# A nanobody against a Psychromonas P-II protein

A tryptophan in a loop is the most distinctive residue of this site on the P-II family nitrogen regulator from Psychromonas. All structures and outcomes here are computational predictions, untested by experiment.

Target sequence: MSLKKVTAIFDELRLSNVEDTLRKHSIIGYTIHKTEGRGAYVDTYNKNKLSPHIQMDIYTSDKYAAKVAKIIINAAYTNTEDEGLVSITSVDELFWIHTKHAVQEDEFKIIEPENN

Starting nanobody: QVQLVESGGGLVQAGGSLRLSCAASGSTFSIYQMGWYRQAPGKERELVAAINSDGTPTYYADSVKGRFTISRDNAKNTVYLQMNSLKPEDTAVYYCAAAPAYIAGQYWGQGTQVTVSS

Folding the sequences together gives this model.
């Protein structure tokens, strides 16, 4: 099993739609934090020239990482030139703090709702 | 690591009530987010209700708001779905799911049939 982290950076206004869409695809485990970033649009009235974004991190296996990324891309997409990025990076090792053990392969076992 | 067994399904007339139970076995029930999903014939599986590890509901589908209540009892390793004012449209196989925090992955039960006759 090869481990992946899906990292998405998108406009904070899209957070609720991204979270709702992930939940509908049975993806509930992730972390988020607020960030500020320089996007494609420069706000001439913003003193620091940064705008609010969400960084979302989802750990998964190489089997599901591309699907997770595609779900986020589609859910964060607008009909504008808003910026956002999704990356997939390799994770060498992943451990639960509370058990002090490595995350097990069967914990990534996602049985998709039927209707591929 | 986690096994889920649903129960409480059956045949009920429209307007009636059912309470679904999902018993979990395994070492870590209290840390999982739990959810109920349903799948009607010919339709995609949809999320109905979700509850975090501390017992706070986090989601209800619009079609069930005000009629369904999710709850959990961590001492009994059980999650519940109280379904009131049932409609024929609620007919489906109902699945319990358990999700670890921080990672994309879930455990699923085998499902229990709910049939609402008019």
């Amino acid at each position: 099993m090869s481990l992946k982290k899906v990292t998405a950076i998108f406009d904070e206004l899209r957070l609720s739609n991204v979270e709702d869409t992930l939940r509908k695809h049975s993806i509930i485990g992730y972390t988020i934090h607020k960030t500020e970033g320089r996007g494609a649009y420069v706000d001439t009235y913003n003193k620091n020239k940064l705008s609010p974004h969400i960084q979302m991190d989802i750990y998964t296996s190489d089997k599901y990482a591309a699907k997770v990324a595609k779900i986020i891309i589609n859910a964060a997409y607008t009909n504008t030139e808003d910026e956002g990025l999704v990356s997939i990076t390799s994770v060498d090792e992943l451990f639960w703090i509370h058990t002090k053990h490595a995350v097990q392969e069967d914990e990534f076992k996602i049985i998709e709702p039927e209707n591929n | 690591q986690v096994q889920l067994v649903e129960s409480g399904g059956g045949l009920v007339q429209a307007g009636g009530s059912l309470r679904l139970s999902c018993a979990a076995s395994g070492s870590t029930f209290s840390i999982y987010q739990m959810g109920w999903y349903r799948q009607a014939p010919g339709k995609e599986r949809e999320l109905v209700a979700a509850i975090n590890s501390d017992g706070t509901p986090t989601y209800y589908a619009d079609s069930v708001k005000g009629r369904f209540t999710i709850s959990r009892d961590n001492a009994k390793n059980t999650v519940y779905l109280q379904m009131n004012s049932l409609k024929p449209e609620d007919t489906a196989v109902y699945y319990c799911a358990a999700a670890p925090a921080y990672i994309a992955g879930q455990y699923w039960g085998q499902g229990t049939q709910v049939t609402v006759s008019s």

Each design is built on the best one so far, called the reference, and compared with it. Replacements carry forward only when their design becomes the reference.

## CDR3 and CDR2

Ala104Tyr with Gly105Asn, both in the binder's CDR3, is predicted to be deleterious. In the starting nanobody, Ala104 forms a backbone hydrogen bond with target Tyr59, while Gly105 skims target residues 107 to 110. The new design cannot be placed reliably, which suggests that at least one of the larger side chains fits poorly where the backbones approach.

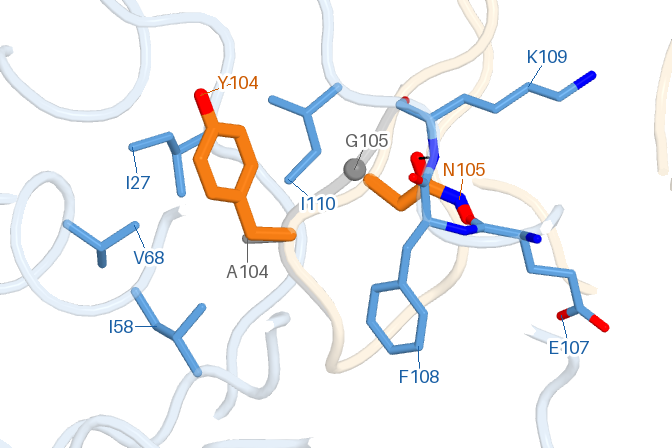
Ala104Tyr and Gly105Asn near target Ile27, Ile58 and Phe108, with old side chains in gray, new ones in orange and target residues in blue. The close-ups each come from a single predicted structure, whose polar contacts are dashed; the text follows the consensus of the predictions, so the two can differ.

Tyr102Leu, also in CDR3, is inferior by the score. The tyrosine rests against target Thr31 and Trp96, and with leucine the binding mode becomes uncertain. In this reference, the longer aromatic side chain may be needed to span that surface.

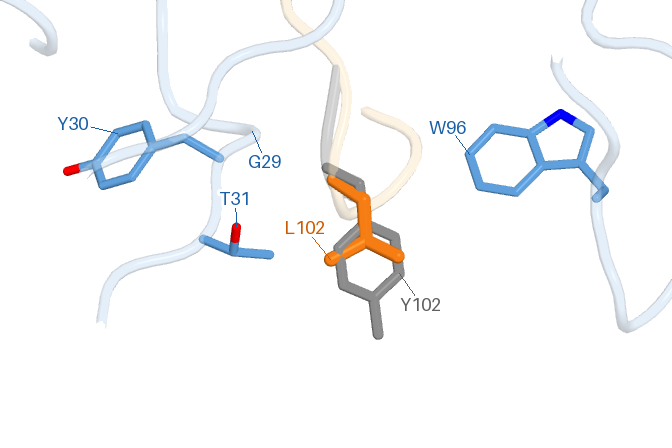
Tyr102Leu beside target Tyr30, Thr31 and Trp96.

The calculation favors Tyr59Trp in CDR2 with Pro100Ile in CDR3, and this design becomes the reference. Binder Trp59 reaches target Lys24 as well as Arg23, while Ile100 keeps target Trp96 and adds Glu107. Nearby, binder Ile103 gains target Trp96, though framework Trp108 loses its hydrogen bond to target Ile111. Broader packing plausibly explains the gain, but neither replacement is tested alone.

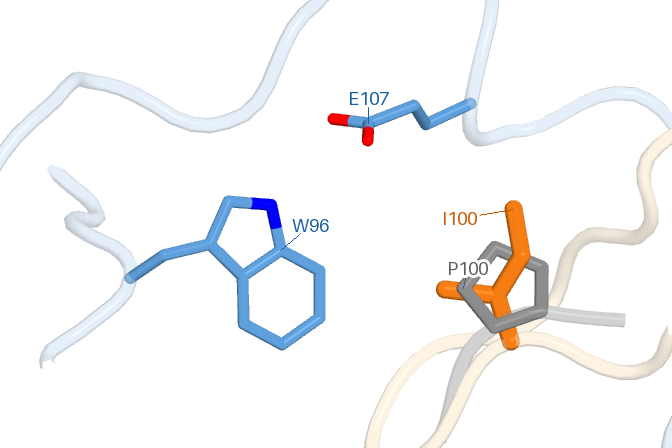
Pro100Ile with target Trp96 and Glu107.

Tyr102Ser is predicted to bind far worse. The ring that lies against target Thr31 is gone, and no dependable placement emerges. Serine is probably too short and polar to cover the same surface.

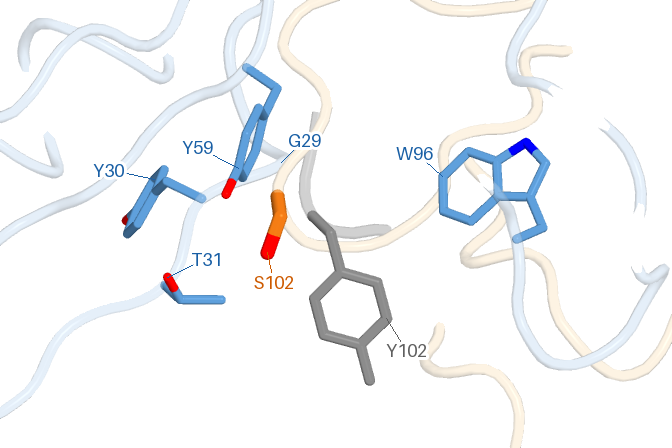
Tyr102Ser near target Thr31, Tyr59 and Trp96.

Ala104Val is strongly disfavored by the calculation. The alanine sits against target Ile27 while its backbone pairs with target Tyr59, and valine leaves the complex ill defined. Since this is a lone, modest enlargement, the position appears to have little room for a branched side chain.

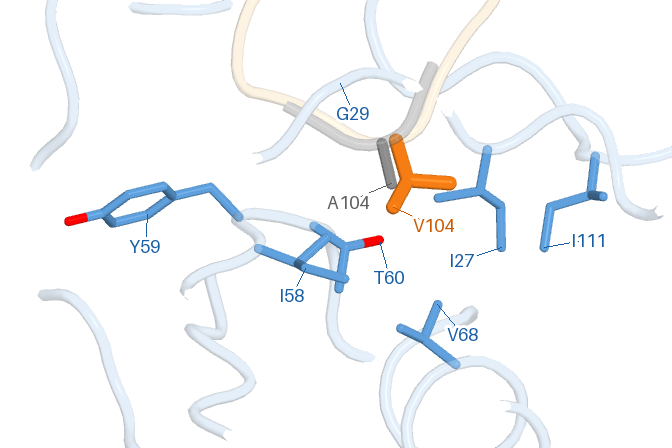
Ala104Val among target Ile27, Ile58 and Tyr59.

Together, Ala99Tyr and Ile103Lys in CDR3 are expected to reduce affinity sharply. Binder Ala99 meets target Ile28, and Ile103 nestles among target Tyr59, Trp96, Glu107 and Phe108. Afterwards no reliable arrangement is found. Burying a charge among aromatic rings could be costly, as could crowding by the new tyrosine.

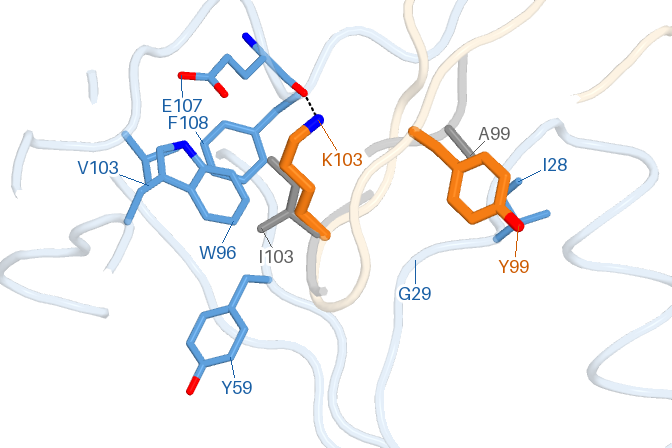
Ile103Lys and Ala99Tyr with target Ile28, Tyr59, Trp96 and Phe108.

The design with Gly105Met and Tyr107His is far inferior by the score. Binder Tyr107 both packs against and hydrogen bonds to target Glu107, which Gly105 only grazes. The altered loop has no trustworthy placement, so added bulk at 105 cannot be separated from the loss of the tyrosine.

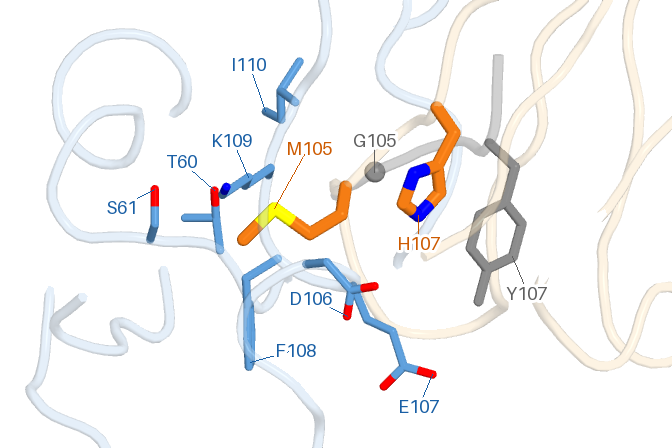
Gly105Met and Tyr107His along target Asp106 to Ile110.

## CDR1 and the neighboring loops

Phe29Trp in CDR1 is predicted to be neutral, so the reference stays. The phenylalanine has no consistent contact, whereas tryptophan reaches target Trp96, His98 and Thr99. Other contacts shift: binder Tyr32 gains target Ile28, but Tyr102 leaves target Thr31 and Ala104 leaves target Ile27. The gains and losses may cancel.

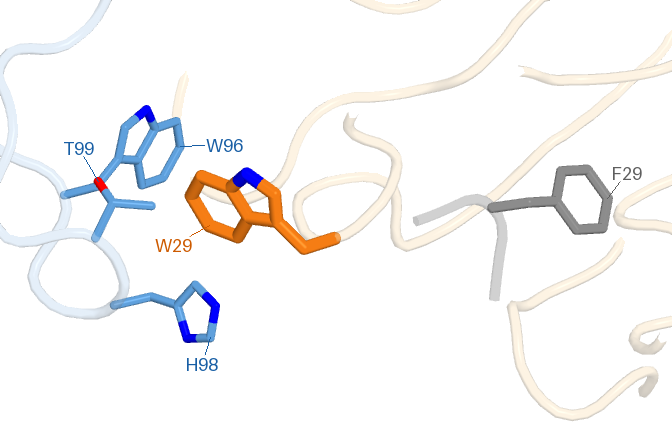
Phe29Trp at target Trp96, His98 and Thr99, with the old binder laid onto the new pose.

Combining Tyr102Thr, Gly105Trp and Gln106Tyr in CDR3 is predicted to be highly deleterious. In the reference, Tyr102 touches target Thr31, and Gln106 hydrogen bonds to the backbone of target Ser26 and Lys109. The new binding mode is unresolved. The lost ring at 102 could suffice, given the serine result, although the bulky additions may contribute.

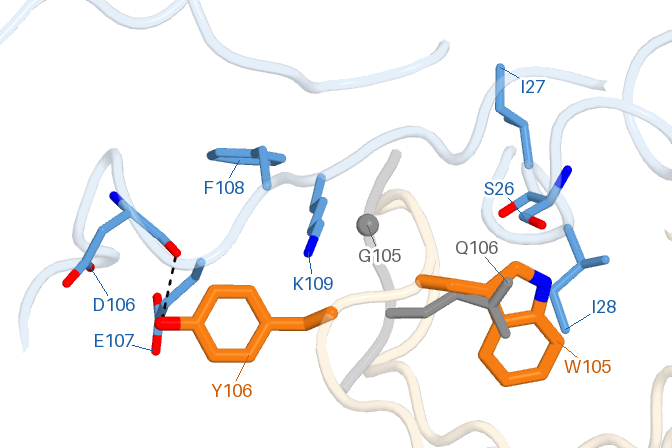
Gln106Tyr and Gly105Trp near target Ser26, Glu107 and Lys109.

Phe29Trp paired with Thr58Val in CDR2 is predicted to bind better, and both are kept. Trp29 again covers target Trp96, His98 and Thr99, while Val58 brushes target Arg23, where threonine has no lasting contact. Binder Gln33 gains target Ile28, framework Tyr37 hydrogen bonds to the backbone of target Arg23, and Tyr102 leaves target Thr31. Because Trp29 alone is neutral, Val58 seems to make the difference in this background, perhaps by adjusting how the nanobody sits.

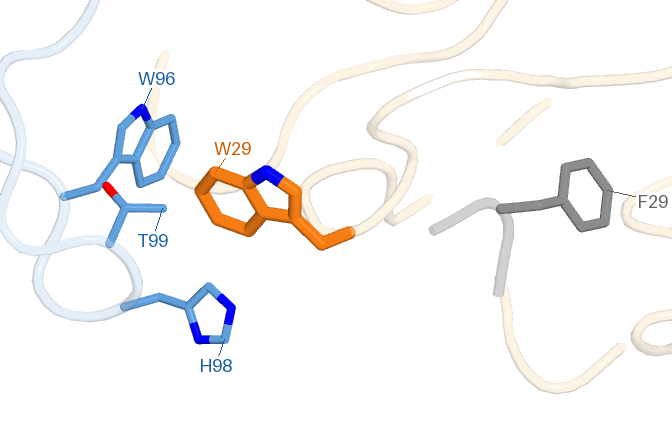
Phe29Trp facing target Trp96, His98 and Thr99, with the old binder superposed on the new pose.

## The surface around target Ser26 and Ile28

Tyr32Asp in CDR1, with Ala99Leu and Tyr102Leu in CDR3, is superior by the score and gives the next reference. Asp32 gains a contact with target Ile28, Leu99 extends from target Ile28 to Ser26, and Leu102 holds the tyrosine's contact with target Trp96. Tyr102Leu is deleterious alone in the starting nanobody. It may cost less now that the Thr31 contact is already gone, or its partners may compensate.

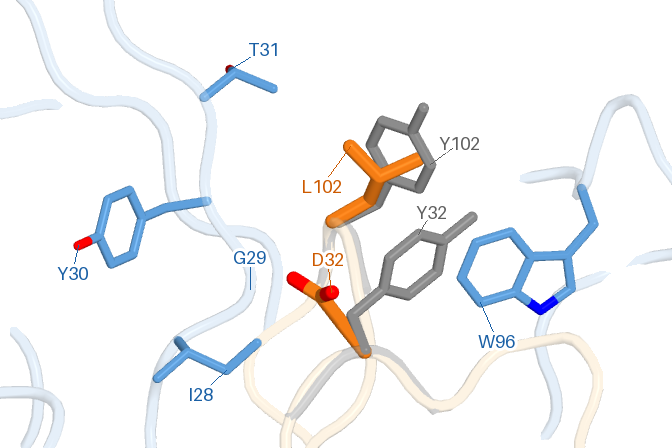
Tyr102Leu and Tyr32Asp with target Ile28, Thr31 and Trp96.

A large drop in affinity is expected from Leu99Val. Valine still meets target Ile28 but no longer reaches Ser26. Binder Asp32 also loses target Ile28, Gln33 its hydrogen bond to target Arg23, and Ala104 its packing against target Ile27. Leucine's length apparently helps seat the surrounding loops.

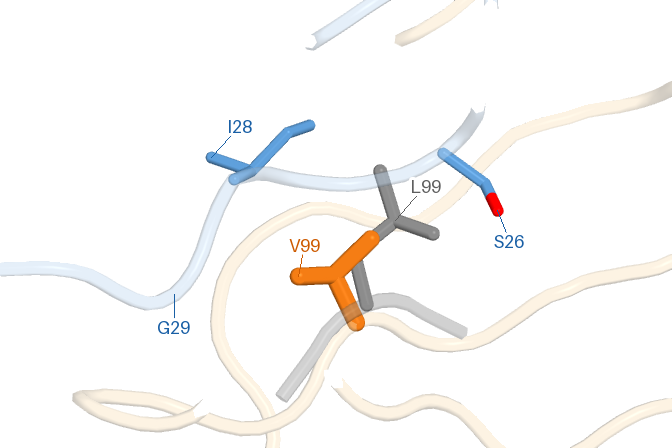
Leu99Val beside target Ser26, Ile28 and Gly29.

The calculation strongly disfavors Ser30Trp in CDR1 with Gly105Lys. Lys105 packs against target Glu107 and Phe108, which glycine only skims, and hydrogen bonds to the backbone of target Asp106. However, binder positions 29 and 30 both lose target Trp96, and Ile100 loses target Glu107. These losses seem to outweigh the lysine's new contacts.

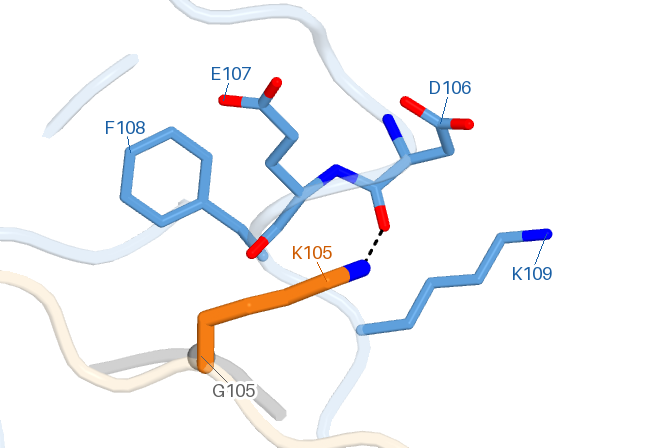
Gly105Lys along target Asp106 to Lys109.

With Gln33Phe in CDR1 and Ala50Pro in CDR2, the nanobody is predicted to bind much worse. Gln33 hydrogen bonds to target Arg23 and leans on Ile28, while Ala50 lies at the edge of the same arginine. The design has no convincing placement. Phenylalanine cannot supply that side-chain bond, and proline may distort the binder's backbone.

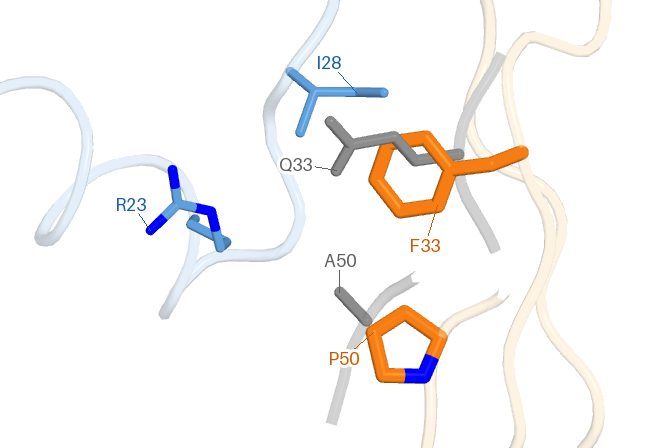
Gln33Phe and Ala50Pro near target Arg23 and Ile28.

Leu99Ile, Ile103Lys and Gly105Tyr together are far inferior by the score. They alter the leucine on target Ser26 and Ile28, put a charge where isoleucine meets target Trp96 and Phe108, and enlarge the glycine. No clear binding mode remains, and any of these changes could be responsible.

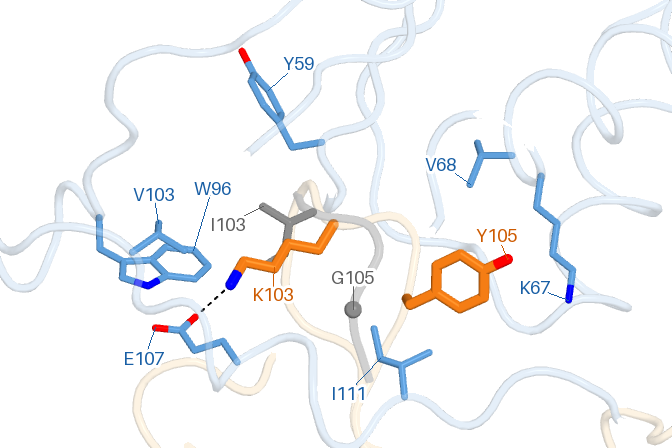
Ile103Lys and Gly105Tyr among target Tyr59, Trp96 and Glu107.

Gln33Asp, Leu102Thr and Ala104Ile are jointly predicted to be very deleterious. The original residues engage target Arg23, Trp96 and Ile27, respectively, and the new complex cannot be modelled with confidence. Branching at 104 is a likely contributor, given the valine result, but the shorter side chains at 33 and 102 may also fall short of their partners.

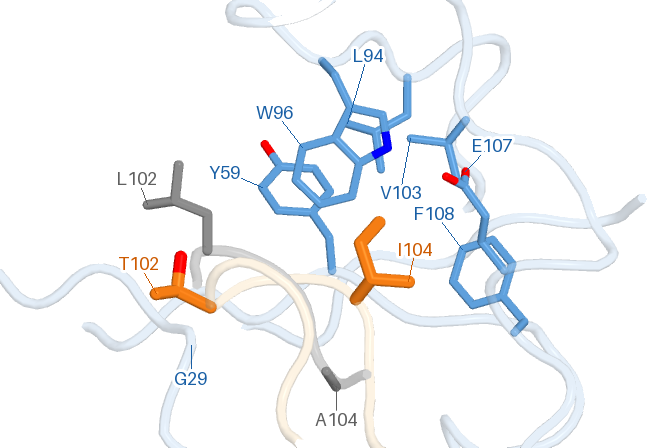
Ala104Ile and Leu102Thr near target Tyr59, Trp96 and Phe108.

## The flanks at target Ile111 and His98

Gln106Phe in CDR3 is expected to enhance affinity and is carried forward. Glutamine hydrogen bonds to target Ser26 and the Lys109 backbone, while phenylalanine trades those bonds for packing across target Ser26, Lys109, Ile110 and Ile111. Binder Tyr37 now hydrogen bonds to target Ser26. The ring probably suits this largely nonpolar patch, and the design improves even though binder Glu44 approaches the like charge of target Glu114.

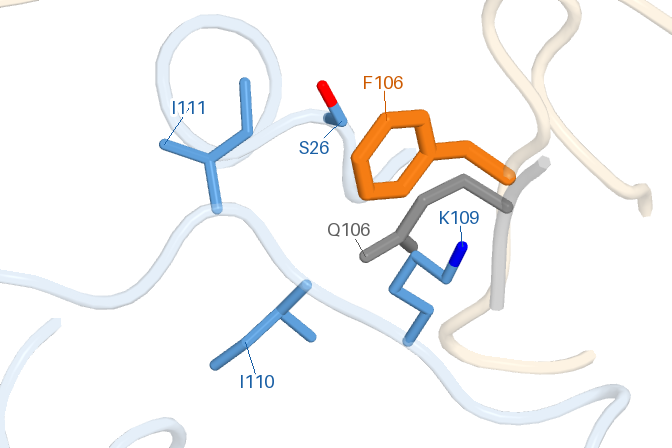
Gln106Phe with target Ser26, Lys109, Ile110 and Ile111.

Trp29Phe in CDR1 with Ala101Leu in CDR3 is disfavored by the calculation. Phe29 retains target Trp96, His98 and Thr99, and Leu101, like alanine, only grazes target Ile28, Gly29 and Trp96. Binder Asp32 loses target Ile28, but otherwise the contacts do little to explain the decline.

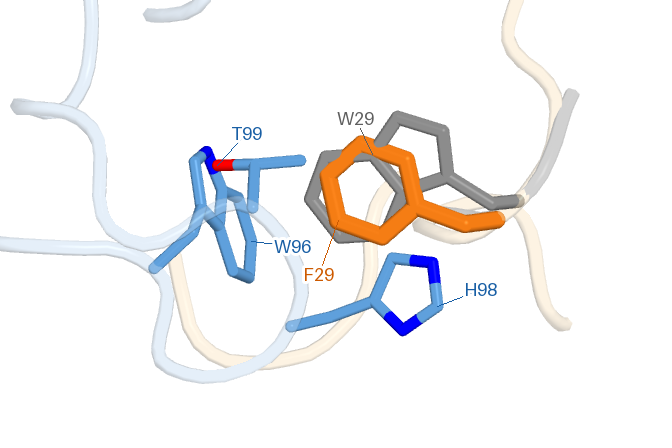
Trp29Phe beside target Trp96, His98 and Thr99.

## The whole interface

The best design is the reference that acquires Gln106Phe, and it is far superior to the start by the score. It also carries Phe29Trp, Tyr32Asp, Thr58Val, Tyr59Trp, Ala99Leu, Pro100Ile and Tyr102Leu, and its interface is predicted with confidence.

Final nanobody: QVQLVESGGGLVQAGGSLRLSCAASGSTWSIDQMGWYRQAPGKERELVAAINSDGTPVWYADSVKGRFTISRDNAKNTVYLQMNSLKPEDTAVYYCAALIALIAGFYWGQGTQVTVSS

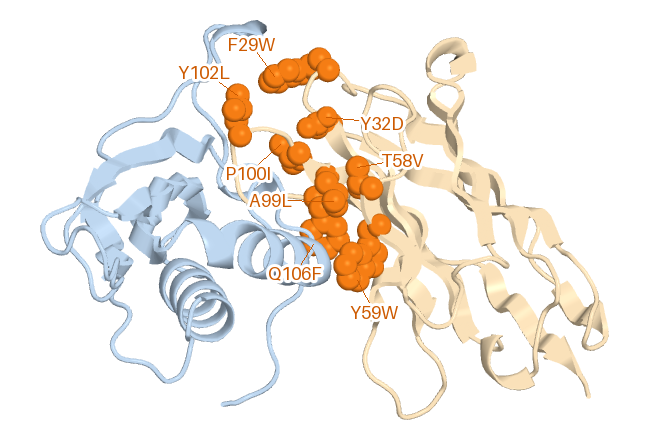
The final complex, with the target in pale blue, the binder in pale orange and side chains that differ from the start as orange spheres.

The predictions favor a largely hydrophobic CDR3 whose backbone pairs with target Gly29, Tyr59 and Lys109. Binder Ile100, Leu102 and Ile103 gather around target Trp96, and position 104 stays as small as alanine. Position 99 calls for leucine's reach to target Ser26 and Ile28, and position 106 for an aromatic ring against target Ile110 and Ile111. Around this center, the favored design places Trp29 on target Trp96, His98 and Thr99, a hydrogen-bonding Gln33 and a nonpolar Val58 at target Arg23, and Trp59 against target Asp20 and Lys24.

The clearest things to avoid in the binder are branching at 104, shortening at 99 and a small polar residue at 102. Lysine at 103 and replacements of Gly105 appear only in disfavored designs, but always alongside other changes, so the case against them is less direct.